The target was a DUF559 domain-containing protein from Modestobacter, possibly a single domain of it.

Target sequence: MLDPRAQSRPESLTRYWLGTSDLPAPELQLPVTDRRGRVVAHGDLGYSRWKVLLEYEGRQHAEAGQFDRDIDRYSLMAAGGWLVLRFARRHLTGPWTVVNRTRGALLSQGWRPGQG

Starting antibody Fv, numbered sequentially along each chain: VH: EVQLVESGGGLVQPGGSLRLSCAASGFTLNDYWIHWVRQAPGKGLEWVAEFEAKIDFAYYADSVKGRFTISADTSKNTAYLQMNSLRAEDTAVYYCARPHQRAGSYSAEPYFEYWGQGTLVTVSS VL: DIQMTQSPSSLSASVGDRVTITCRASQSILNYLAWYQQKPGKAPKLLIYSASTLQSGVPSRFSGSRSGTDFTLTISSLQPEDFATYYCQQSYERPFTFGQGTKVEIK

Co-folded model of the target and the binder:
């Protein structure tokens, strides 16, 4: 059995908990599209059908340019109808925050229990 | 029938240690989460810790982190709460409780369907 | 931490009365709210989970409801065996916090 507390990447831990939940299986490395279908960003983990993206905020921004590009990226995703969940390291010490906040996001974006 | 029985409570001096047991019957401990919840005399309920024996995973409330440790002996179907560096504010009835969620399933909110009768820990000089 | 504020802290009522207990969460917790009954010297007993779903074996006079971050436990016709302390508990994220309790006394 995998130990989710091991030195797993944040994406791997989140994927594991979502994959062992009653939520739909998450997608990896997904294109984030605007309302016209143009790709405006890429995300590590999420749900294209319901426009939910999960991101880990464990890194510090090393450069001013990176911070500015992130601002633009989030604005473009929001304009495209995407709901972005951001998780800190403290949220990844167990499953409940990740699973429960993702469920809330999916429900708000039109997902209903029993959908694949 | 699902049952949880706590034992090991008693009187202990500040700074001392005590180990509580939570003996499970009617289900396999390795298949479920176990939580500890405590209640100081005349006070409300306080969540203490969660434990998933299948992967030896535990998480503790800040008030006990670093002092309390959960373990299990699956051959005896029993979980343990090792309490070290005890303080007067740790005085409480300690309950083990089983939520609805099975081990390896992270799909539902932890609400506590089954509780033991509790065991009293008194920390005083 | 998510604070759960319960009111009233105590109440007295007659058999047959409608009793309402409220619980407010300090942030959104969806419907992840459970209600417990605790009698003196006994462990808590689960009454309601997911804000409004009645636990098996619990009498139908108990009901739960949600409006945003405000949650309500209702006992439609109080019975003598309902003398107890009632707790809400959020099951949304750690630490899984409880309200301070509401003691119900029967006249």
């Amino acid at each position: 059995m995998l130990d989710p507390r091991a030195q797993s990447r944040p994406e791997s831990l989140t994927r594991y908990w979502l994959g062992t939940s009653d939520l739909p299986a998450p997608e990896l490395q997904l294109p984030v599209t605007d309302r016209r279908g143009r790709v405006v960003a890429h995300g590590d983990l999420g749900y294209s059908r319901w426009k939910v993206l999960l991101e880990y905020e464990g890194r510090q921004h090393a450069e001013a340019g990176q911070f500015d590009r992130d601002i633009d990226r989030y604005s473009l995703m929001a304009a495209g109808g995407w709901l972005v969940l951001r998780f800190a390291r403290r949220h990844l010490t167990g499953p409940w925050t990740v699973v429960n906040r993702t469920r809330g996001a999916l429900l708000s974006q039109g997902w209903r229990p029993g959908q694949g | 029938e699902v049952q949880l029985v706590e034992s090991g409570g008693g009187l202990v001096q500040p700074g001392g240690s005590l180990r509580l047991s939570c003996a499970a019957s009617g289900f396999t401990l390795n298949d479920y989460w176990i939580h500890w919840v405590r209640q100081a005399p005349g006070k409300g309920l306080e969540w203490v810790a969660e434990f998933e024996a299948k992967i030896d995973f535990a998480y503790y409330a800040d008030s006990v982190k670093g002092r309390f440790t959960i373990s299990a002996d699956t051959s005896k179907n029993t979980a343990y709460l090792q309490m070290n560096s005890l303080r007067a504010e740790d005085t409480a009835v300690y309950y083990c409780a089983r939520p609805h969620q099975r081990a390896g399933s992270y799909s539902a909110e932890p609400y506590f369907e089954y509780w033991g009768q509790g065991t009293l820990v008194t920390v005083s000089s | 931490d998510i604070q759960m504020t319960q009111s009233p802290s105590s109440l007295s009522a007659s058999v047959g009365d409608r009793v309402t207990i409220t619980c407010r969460a300090s942030q959104s917790i969806l419907n992840y709210l459970a209600w417990y009954q605790q009698k003196p010297g006994k462990a808590p007993k689960l009454l309601i989970y997911s804000a409004s779903t009645l636990q098996s074996g619990v009498p139908s006079r108990f009901s739960g409801s949600r409006s945003g971050t405000d949650f309500t436990l209702t006992i439609s016709s109080l019975q003598p065996e309902d003398f107890a302390t009632y707790y809400c508990q959020q099951s949304y994220e750690r630490p899984f916090t409880f309200g301070q309790g509401t003691k119900v006394e029967i006249k």

All structures and binding changes here came from a computational model, and none was measured.

The first round tried light-chain Tyr32Ile, which, per the model, probably enhanced recognition of the target. The starting antibody could not be placed on the target with any confidence, so there were no reliable tyrosine contacts to compare. The new isoleucine, in CDR-L1, rested against Asn100 in a target helix. A compact hydrophobic side chain may have fitted there more easily than a long aromatic one. The variant became the parent sequence.

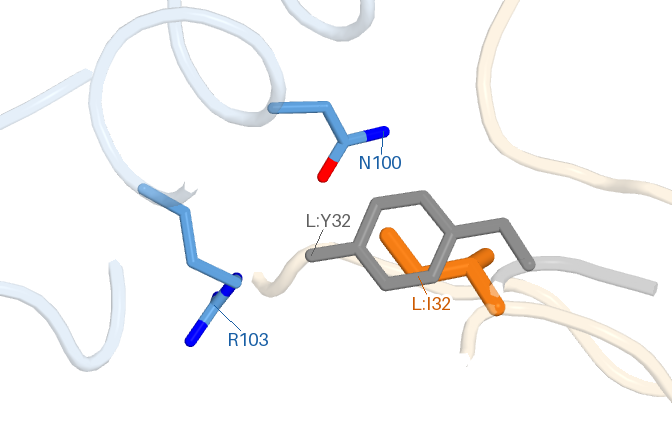
Light-chain Tyr32Ile near target Asn100 and Arg103, with the old side chain in gray, the new one in orange and the target's residues in blue. These views use one predicted model apiece and draw its polar contacts as dashes; the description keeps to bonds found in a majority of the models.

Next came light-chain Arg94Tyr in CDR-L3, and predicted binding moved upward. The arginine had hydrogen-bonded to target Thr93 and leaned on Trp96. Tyrosine gave up that bond but lay along target Gly94, Pro95 and Trp96, with its backbone hydrogen-bonded to Thr97. This stretch, where a loop runs into a helix, offers little charge and plausibly suited a flat ring better than a flexible cation. Heavy-chain Tyr106 also gained packing on target Thr20 and Trp96, while heavy-chain Phe57 moved from target Arg5 to Gly94. The substitution was kept.

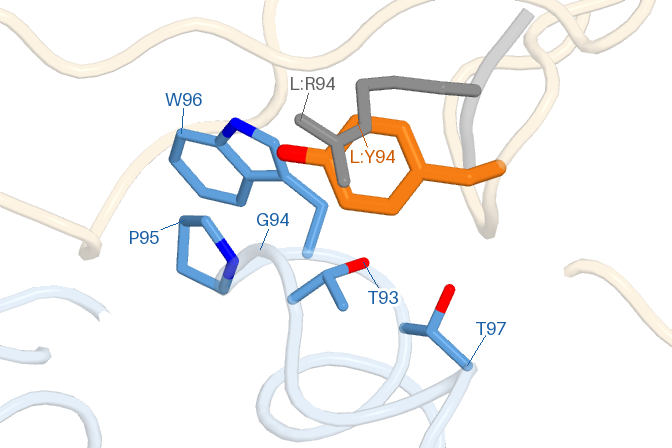
Light-chain Arg94Tyr with target Thr93, Gly94, Pro95, Trp96 and Thr97.

Round three tested light-chain Ile32Thr, which on this prediction would make binding weaker. Where isoleucine had packed against target Asn100, the smaller, more polar threonine only grazed it. Neighboring light-chain Leu30 lost target Leu107, and in the heavy chain Tyr106 lost target Tyr16 and Ser107 lost its backbone hydrogen bond to target Arg103. Taken with the first round, this suggested that the position wanted medium-sized nonpolar bulk. Ile32 stayed.

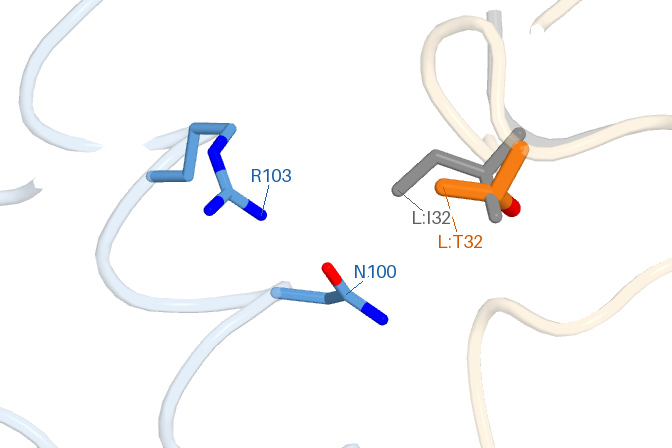
Light-chain Ile32Thr beside target Asn100 and Arg103.

Per the model, heavy-chain Ser107Trp in CDR-H3 probably impaired recognition. The serine had packed against target Asp22 and hydrogen-bonded to its backbone, while its own backbone bonded to target Arg103. Tryptophan covered the target's loop residues Ser21 and Asp22 but made neither bond, and light-chain Tyr94 lost its backbone bond to target Thr97. The added surface of the indole apparently did not repay those losses, and the parent sequence was unchanged.

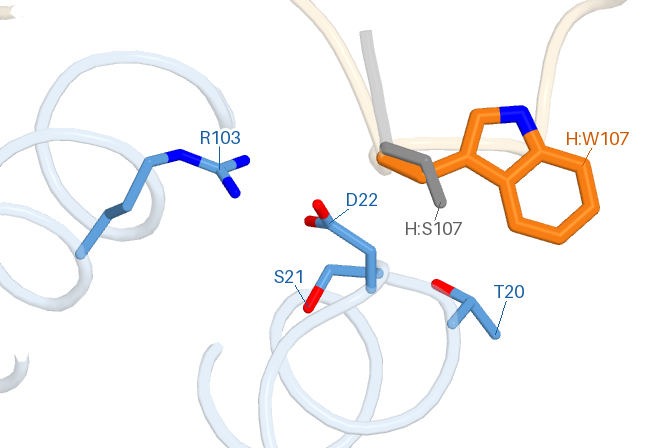
Heavy-chain Ser107Trp with target Thr20, Ser21, Asp22 and Arg103.

With heavy-chain Glu109Asn, also in CDR-H3, the direction of predicted binding was upward. Glutamate had hardly reached target Trp96, whereas asparagine packed on it and hydrogen-bonded to target Asn100. A short, neutral amide can both donate and accept hydrogen bonds, and it probably cost less to bury beside an indole than a carboxylate did. The gain came although heavy-chain Tyr106 lost target Tyr16, heavy-chain Ser107 lost its bond to target Arg103, and heavy-chain Phe57 swung from target Gly94 back to Arg5. Asn109 joined the parent sequence.

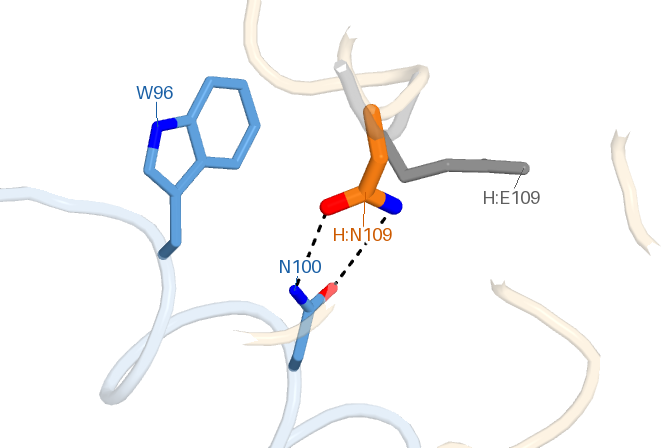
Heavy-chain Glu109Asn next to target Trp96 and Asn100.

Round six introduced heavy-chain Ser105Leu, and on this prediction binding would be about the same. Both serine and leucine merely brushed target Thr20 from this CDR-H3 position, so the extra hydrophobic bulk seemed to find nothing to bury against. The substitution was not carried forward.

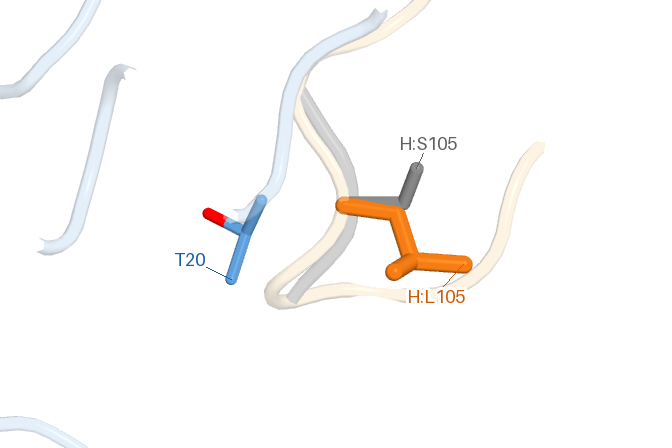
Heavy-chain Ser105Leu near target Thr20.

Light-chain Phe96Tyr in CDR-L3 probably impaired recognition, according to the model. Both rings packed against target Trp96, and the new hydroxyl added a hydrogen bond to it. However, heavy-chain Glu50 lost its own hydrogen bond to that tryptophan, and light-chain Tyr92 lost its packing on target Arg101. An indole has just one NH to donate, so the hydroxyl may simply have displaced a better, charged partner. The parent sequence retained Phe96.

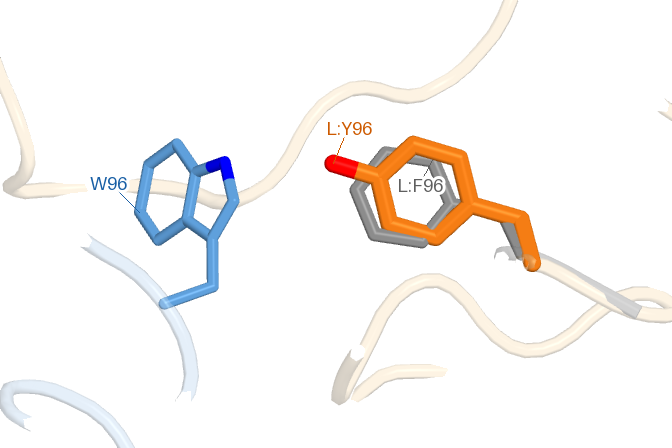
Light-chain Phe96Tyr against target Trp96.

Round eight tried heavy-chain Ser107Tyr, and predicted binding went up. The serine's hydrogen bond to the backbone of target Asp22 was traded for a ring lying across target Thr20, Ser21 and Asp22. In CDR-H2, heavy-chain Phe57 left target Arg5 for Leu92, and heavy-chain Tyr59 bonded to the Leu92 backbone and packed on target Gly94. Heavy-chain Tyr106 gave up its packing on target Thr20.

Size alone could not explain the gain, since tryptophan had fared worse here. Tyrosine reached Thr20, which tryptophan had not, and may have matched the surface better. The comparison was imperfect, though, because by this round the serine no longer had its bond to target Arg103 to lose. Tyr107 was carried forward.

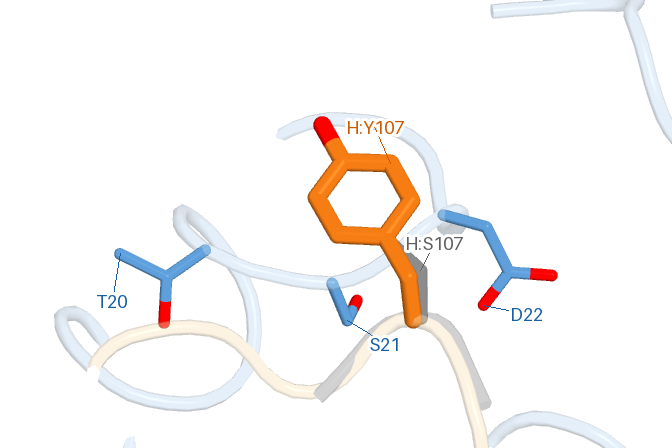
Heavy-chain Ser107Tyr with target Thr20, Ser21 and Asp22.

Heavy-chain Tyr106Phe followed, and on this prediction it would weaken binding. The CDR-H3 tyrosine had sat among target Trp17, Ser21, Pro95, Trp96 and Val99, with a backbone-to-backbone hydrogen bond to Thr20. Phenylalanine kept most of this and packed on Thr20, but no longer touched Val99. The CDR-H2 contacts with target Leu92 and Gly94 also went, while heavy-chain Phe57 returned to target Arg5 and light-chain Glu93 gained a bond to target Thr97. The hydroxyl had shown no hydrogen bond of its own, so its value may have been in filling the pocket. Tyr106 remained.

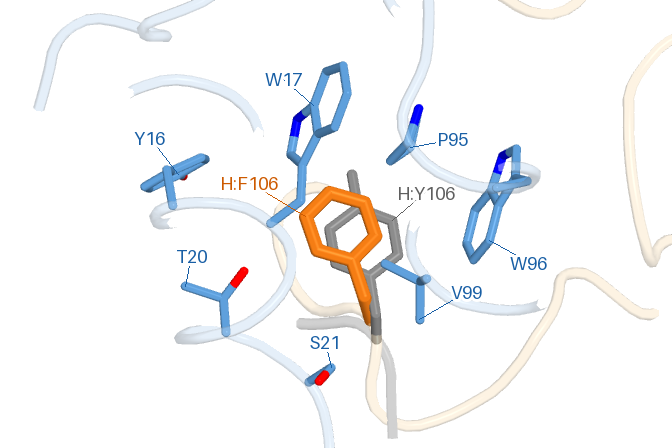
Heavy-chain Tyr106Phe among target Tyr16, Trp17, Thr20, Ser21, Pro95, Trp96 and Val99.

Per the model, heavy-chain Asn109Met probably impaired recognition severely. Methionine still packed on target Trp96 but could not replace asparagine's hydrogen bond to target Asn100. Heavy-chain Phe57 and Tyr59 let go of target Leu92, and heavy-chain Tyr106 took over from Ser105 in packing on target Thr20. Neither glutamate nor methionine had bonded to Asn100, which pointed to the short amide as the useful feature. Asn109 was retained.

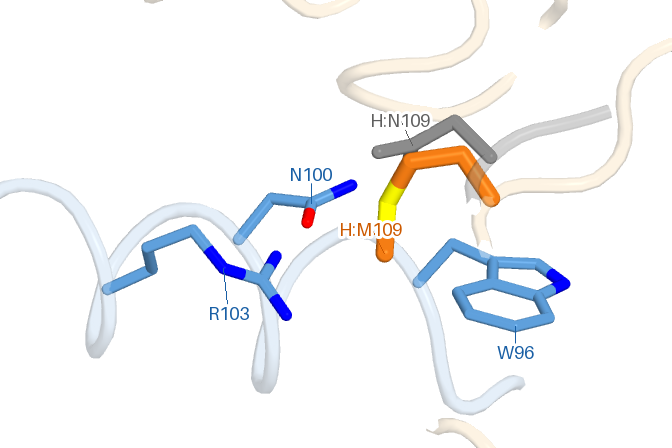
Heavy-chain Asn109Met with target Trp96, Asn100 and Arg103.

For light-chain Tyr92Thr in CDR-L3, the direction of predicted binding was steeply downward. Tyrosine had packed on target Asn100 and Arg101, with hydrogen bonds through both its own backbone and that of Asn100. Threonine kept the packing on Asn100 and the bond from its own backbone, but lost Arg101 and the bond to the target's backbone. It was probably too short to span this part of the helix. The CDR-H2 contacts with target Leu92 and Gly94 disappeared too, and new packing of heavy-chain Ile55 on target Asp3 and heavy-chain Tyr106 on target Thr20 did not compensate. The variant was dropped.

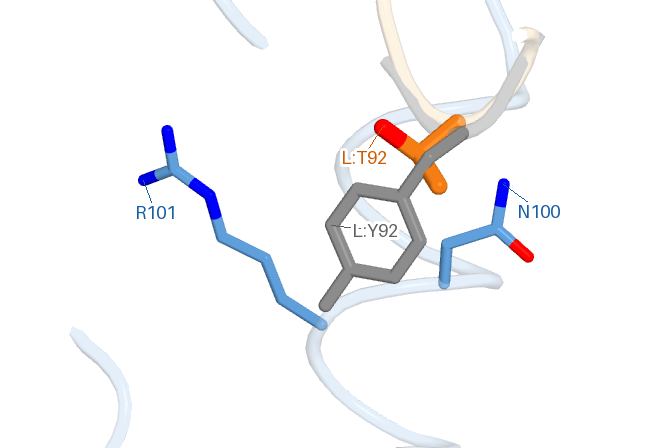
Light-chain Tyr92Thr beside target Asn100 and Arg101.

Round twelve revisited heavy-chain Ser105Leu, and on this prediction binding would be far weaker. In the parent sequence, which now carried heavy-chain Tyr107, the serine packed against target Thr20. Leucine only skimmed that residue, heavy-chain Tyr106 packed on it instead, and CDR-H2 lost target Leu92 and Gly94. A substitution that had been neutral in round six was now costly, perhaps because Tyr107 had seated the loop in a way that left less room. Ser105 stayed.

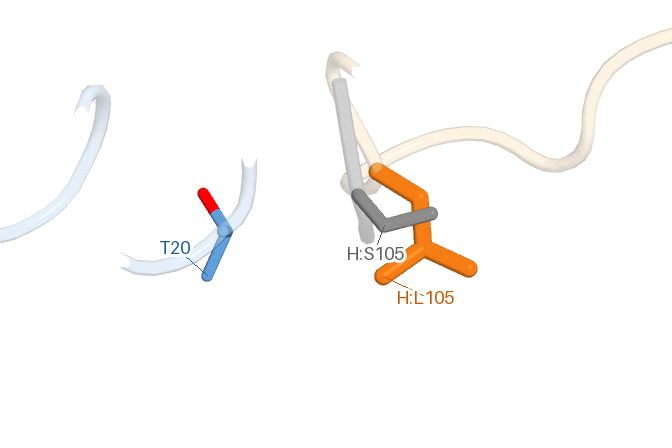
Heavy-chain Ser105Leu and target Thr20 in the Tyr107 background.

Heavy-chain Phe57Tyr in CDR-H2 probably did heavy damage to recognition, per the model. Phenylalanine had packed on target Leu92. Tyrosine instead touched target Arg5 and Thr93 and hydrogen-bonded to the backbones of Thr93 and Gly94. Meanwhile heavy-chain Tyr59 lost its hold on target Leu92 and Gly94, and heavy-chain Tyr106 again replaced Ser105 against target Thr20. The hydroxyl may have drawn the ring away from its hydrophobic partner, gaining bonds at a neighbor's expense. Phe57 was kept.

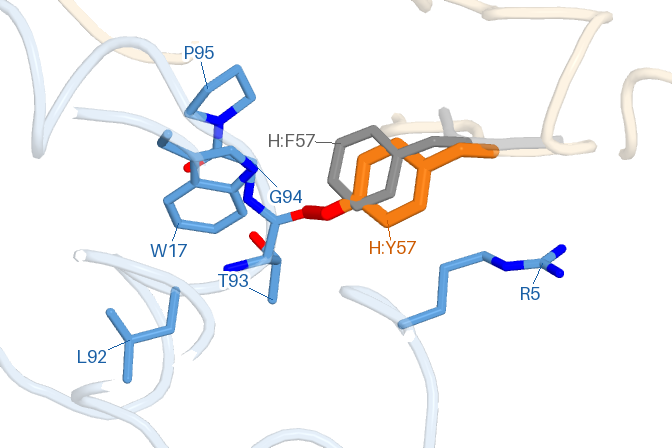
Heavy-chain Phe57Tyr with target Arg5, Trp17, Leu92, Thr93, Gly94 and Pro95.

With light-chain Leu30Ile in CDR-L1, predicted binding moved downward. Both isomers packed on target Arg103, Gly104 and Leu107, so the local contacts did not explain the drop. Farther off, heavy-chain Phe57 shifted from target Leu92 to Thr93, heavy-chain Tyr59 lost target Leu92 and Gly94, and heavy-chain Tyr106 gained packing on target Thr20. Similar shifts had accompanied several unrelated substitutions, so they may have reflected an easily disturbed pose. Leu30 remained.

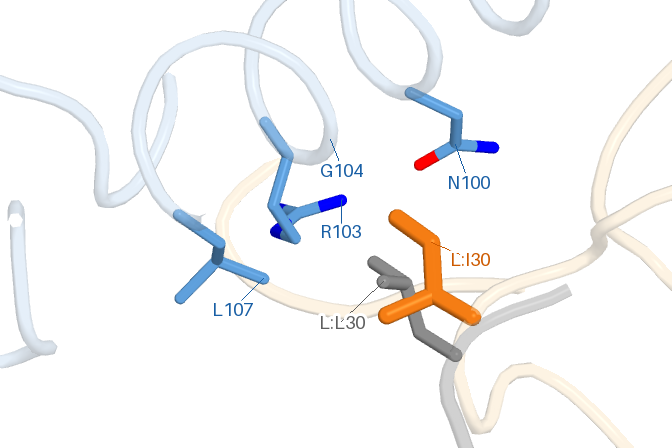
Light-chain Leu30Ile with target Asn100, Arg103, Gly104 and Leu107.

The best design overall was the one from round eight, carrying light-chain Tyr32Ile + Arg94Tyr and heavy-chain Ser107Tyr + Glu109Asn. It was predicted to bind far better than the starting antibody, and its interface was modelled with confidence.

Its sequence: VH: EVQLVESGGGLVQPGGSLRLSCAASGFTLNDYWIHWVRQAPGKGLEWVAEFEAKIDFAYYADSVKGRFTISADTSKNTAYLQMNSLRAEDTAVYYCARPHQRAGSYYANPYFEYWGQGTLVTVSS VL: DIQMTQSPSSLSASVGDRVTITCRASQSILNILAWYQQKPGKAPKLLIYSASTLQSGVPSRFSGSRSGTDFTLTISSLQPEDFATYYCQQSYEYPFTFGQGTKVEIK

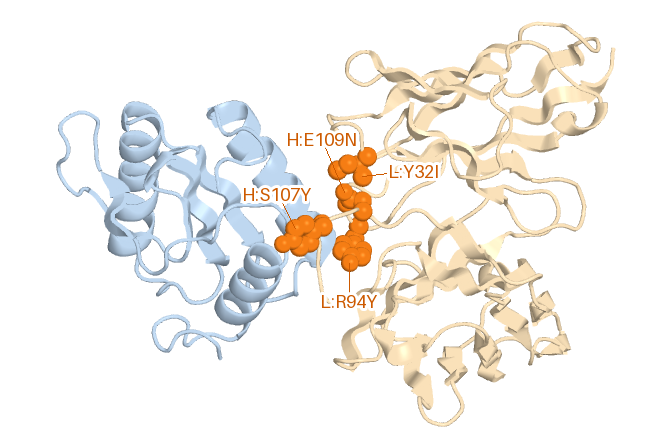
The whole final complex, with the target in pale blue, the binder in pale orange and the side chains that differ from the start as orange spheres.

The predictions favored a binder built around target Trp96 and Asn100. Trp96 was enclosed by heavy-chain Trp33, Tyr106, Asn109 and Pro110 and light-chain Tyr94 and Phe96, with heavy-chain Glu50 supplying a hydrogen bond. Asn100 was best served by a short, neutral amide at heavy-chain 109, a medium-sized hydrophobe at light-chain 32, and backbone bonds from light-chain Ser91 and Tyr92. Farther along the helix, the ring of Tyr92 covered target Arg101, light-chain Glu93 formed a salt bridge with that arginine, and leucine was preferred at light-chain 30.

Around target Thr20 to Asp22, the model favored tyrosines at heavy-chain 106 and 107 beside a small residue at 105. At target Leu92 and Gly94, it favored heavy-chain Phe57 working with Tyr59. It disfavored adding hydroxyls to heavy-chain Phe57 or light-chain Phe96, shrinking light-chain Ile32, light-chain Tyr92 or heavy-chain Tyr106, and placing tryptophan at heavy-chain 107 or a long side chain at heavy-chain 109. In these predictions, a new hydrogen bond was no bargain when it cost a neighbor its own.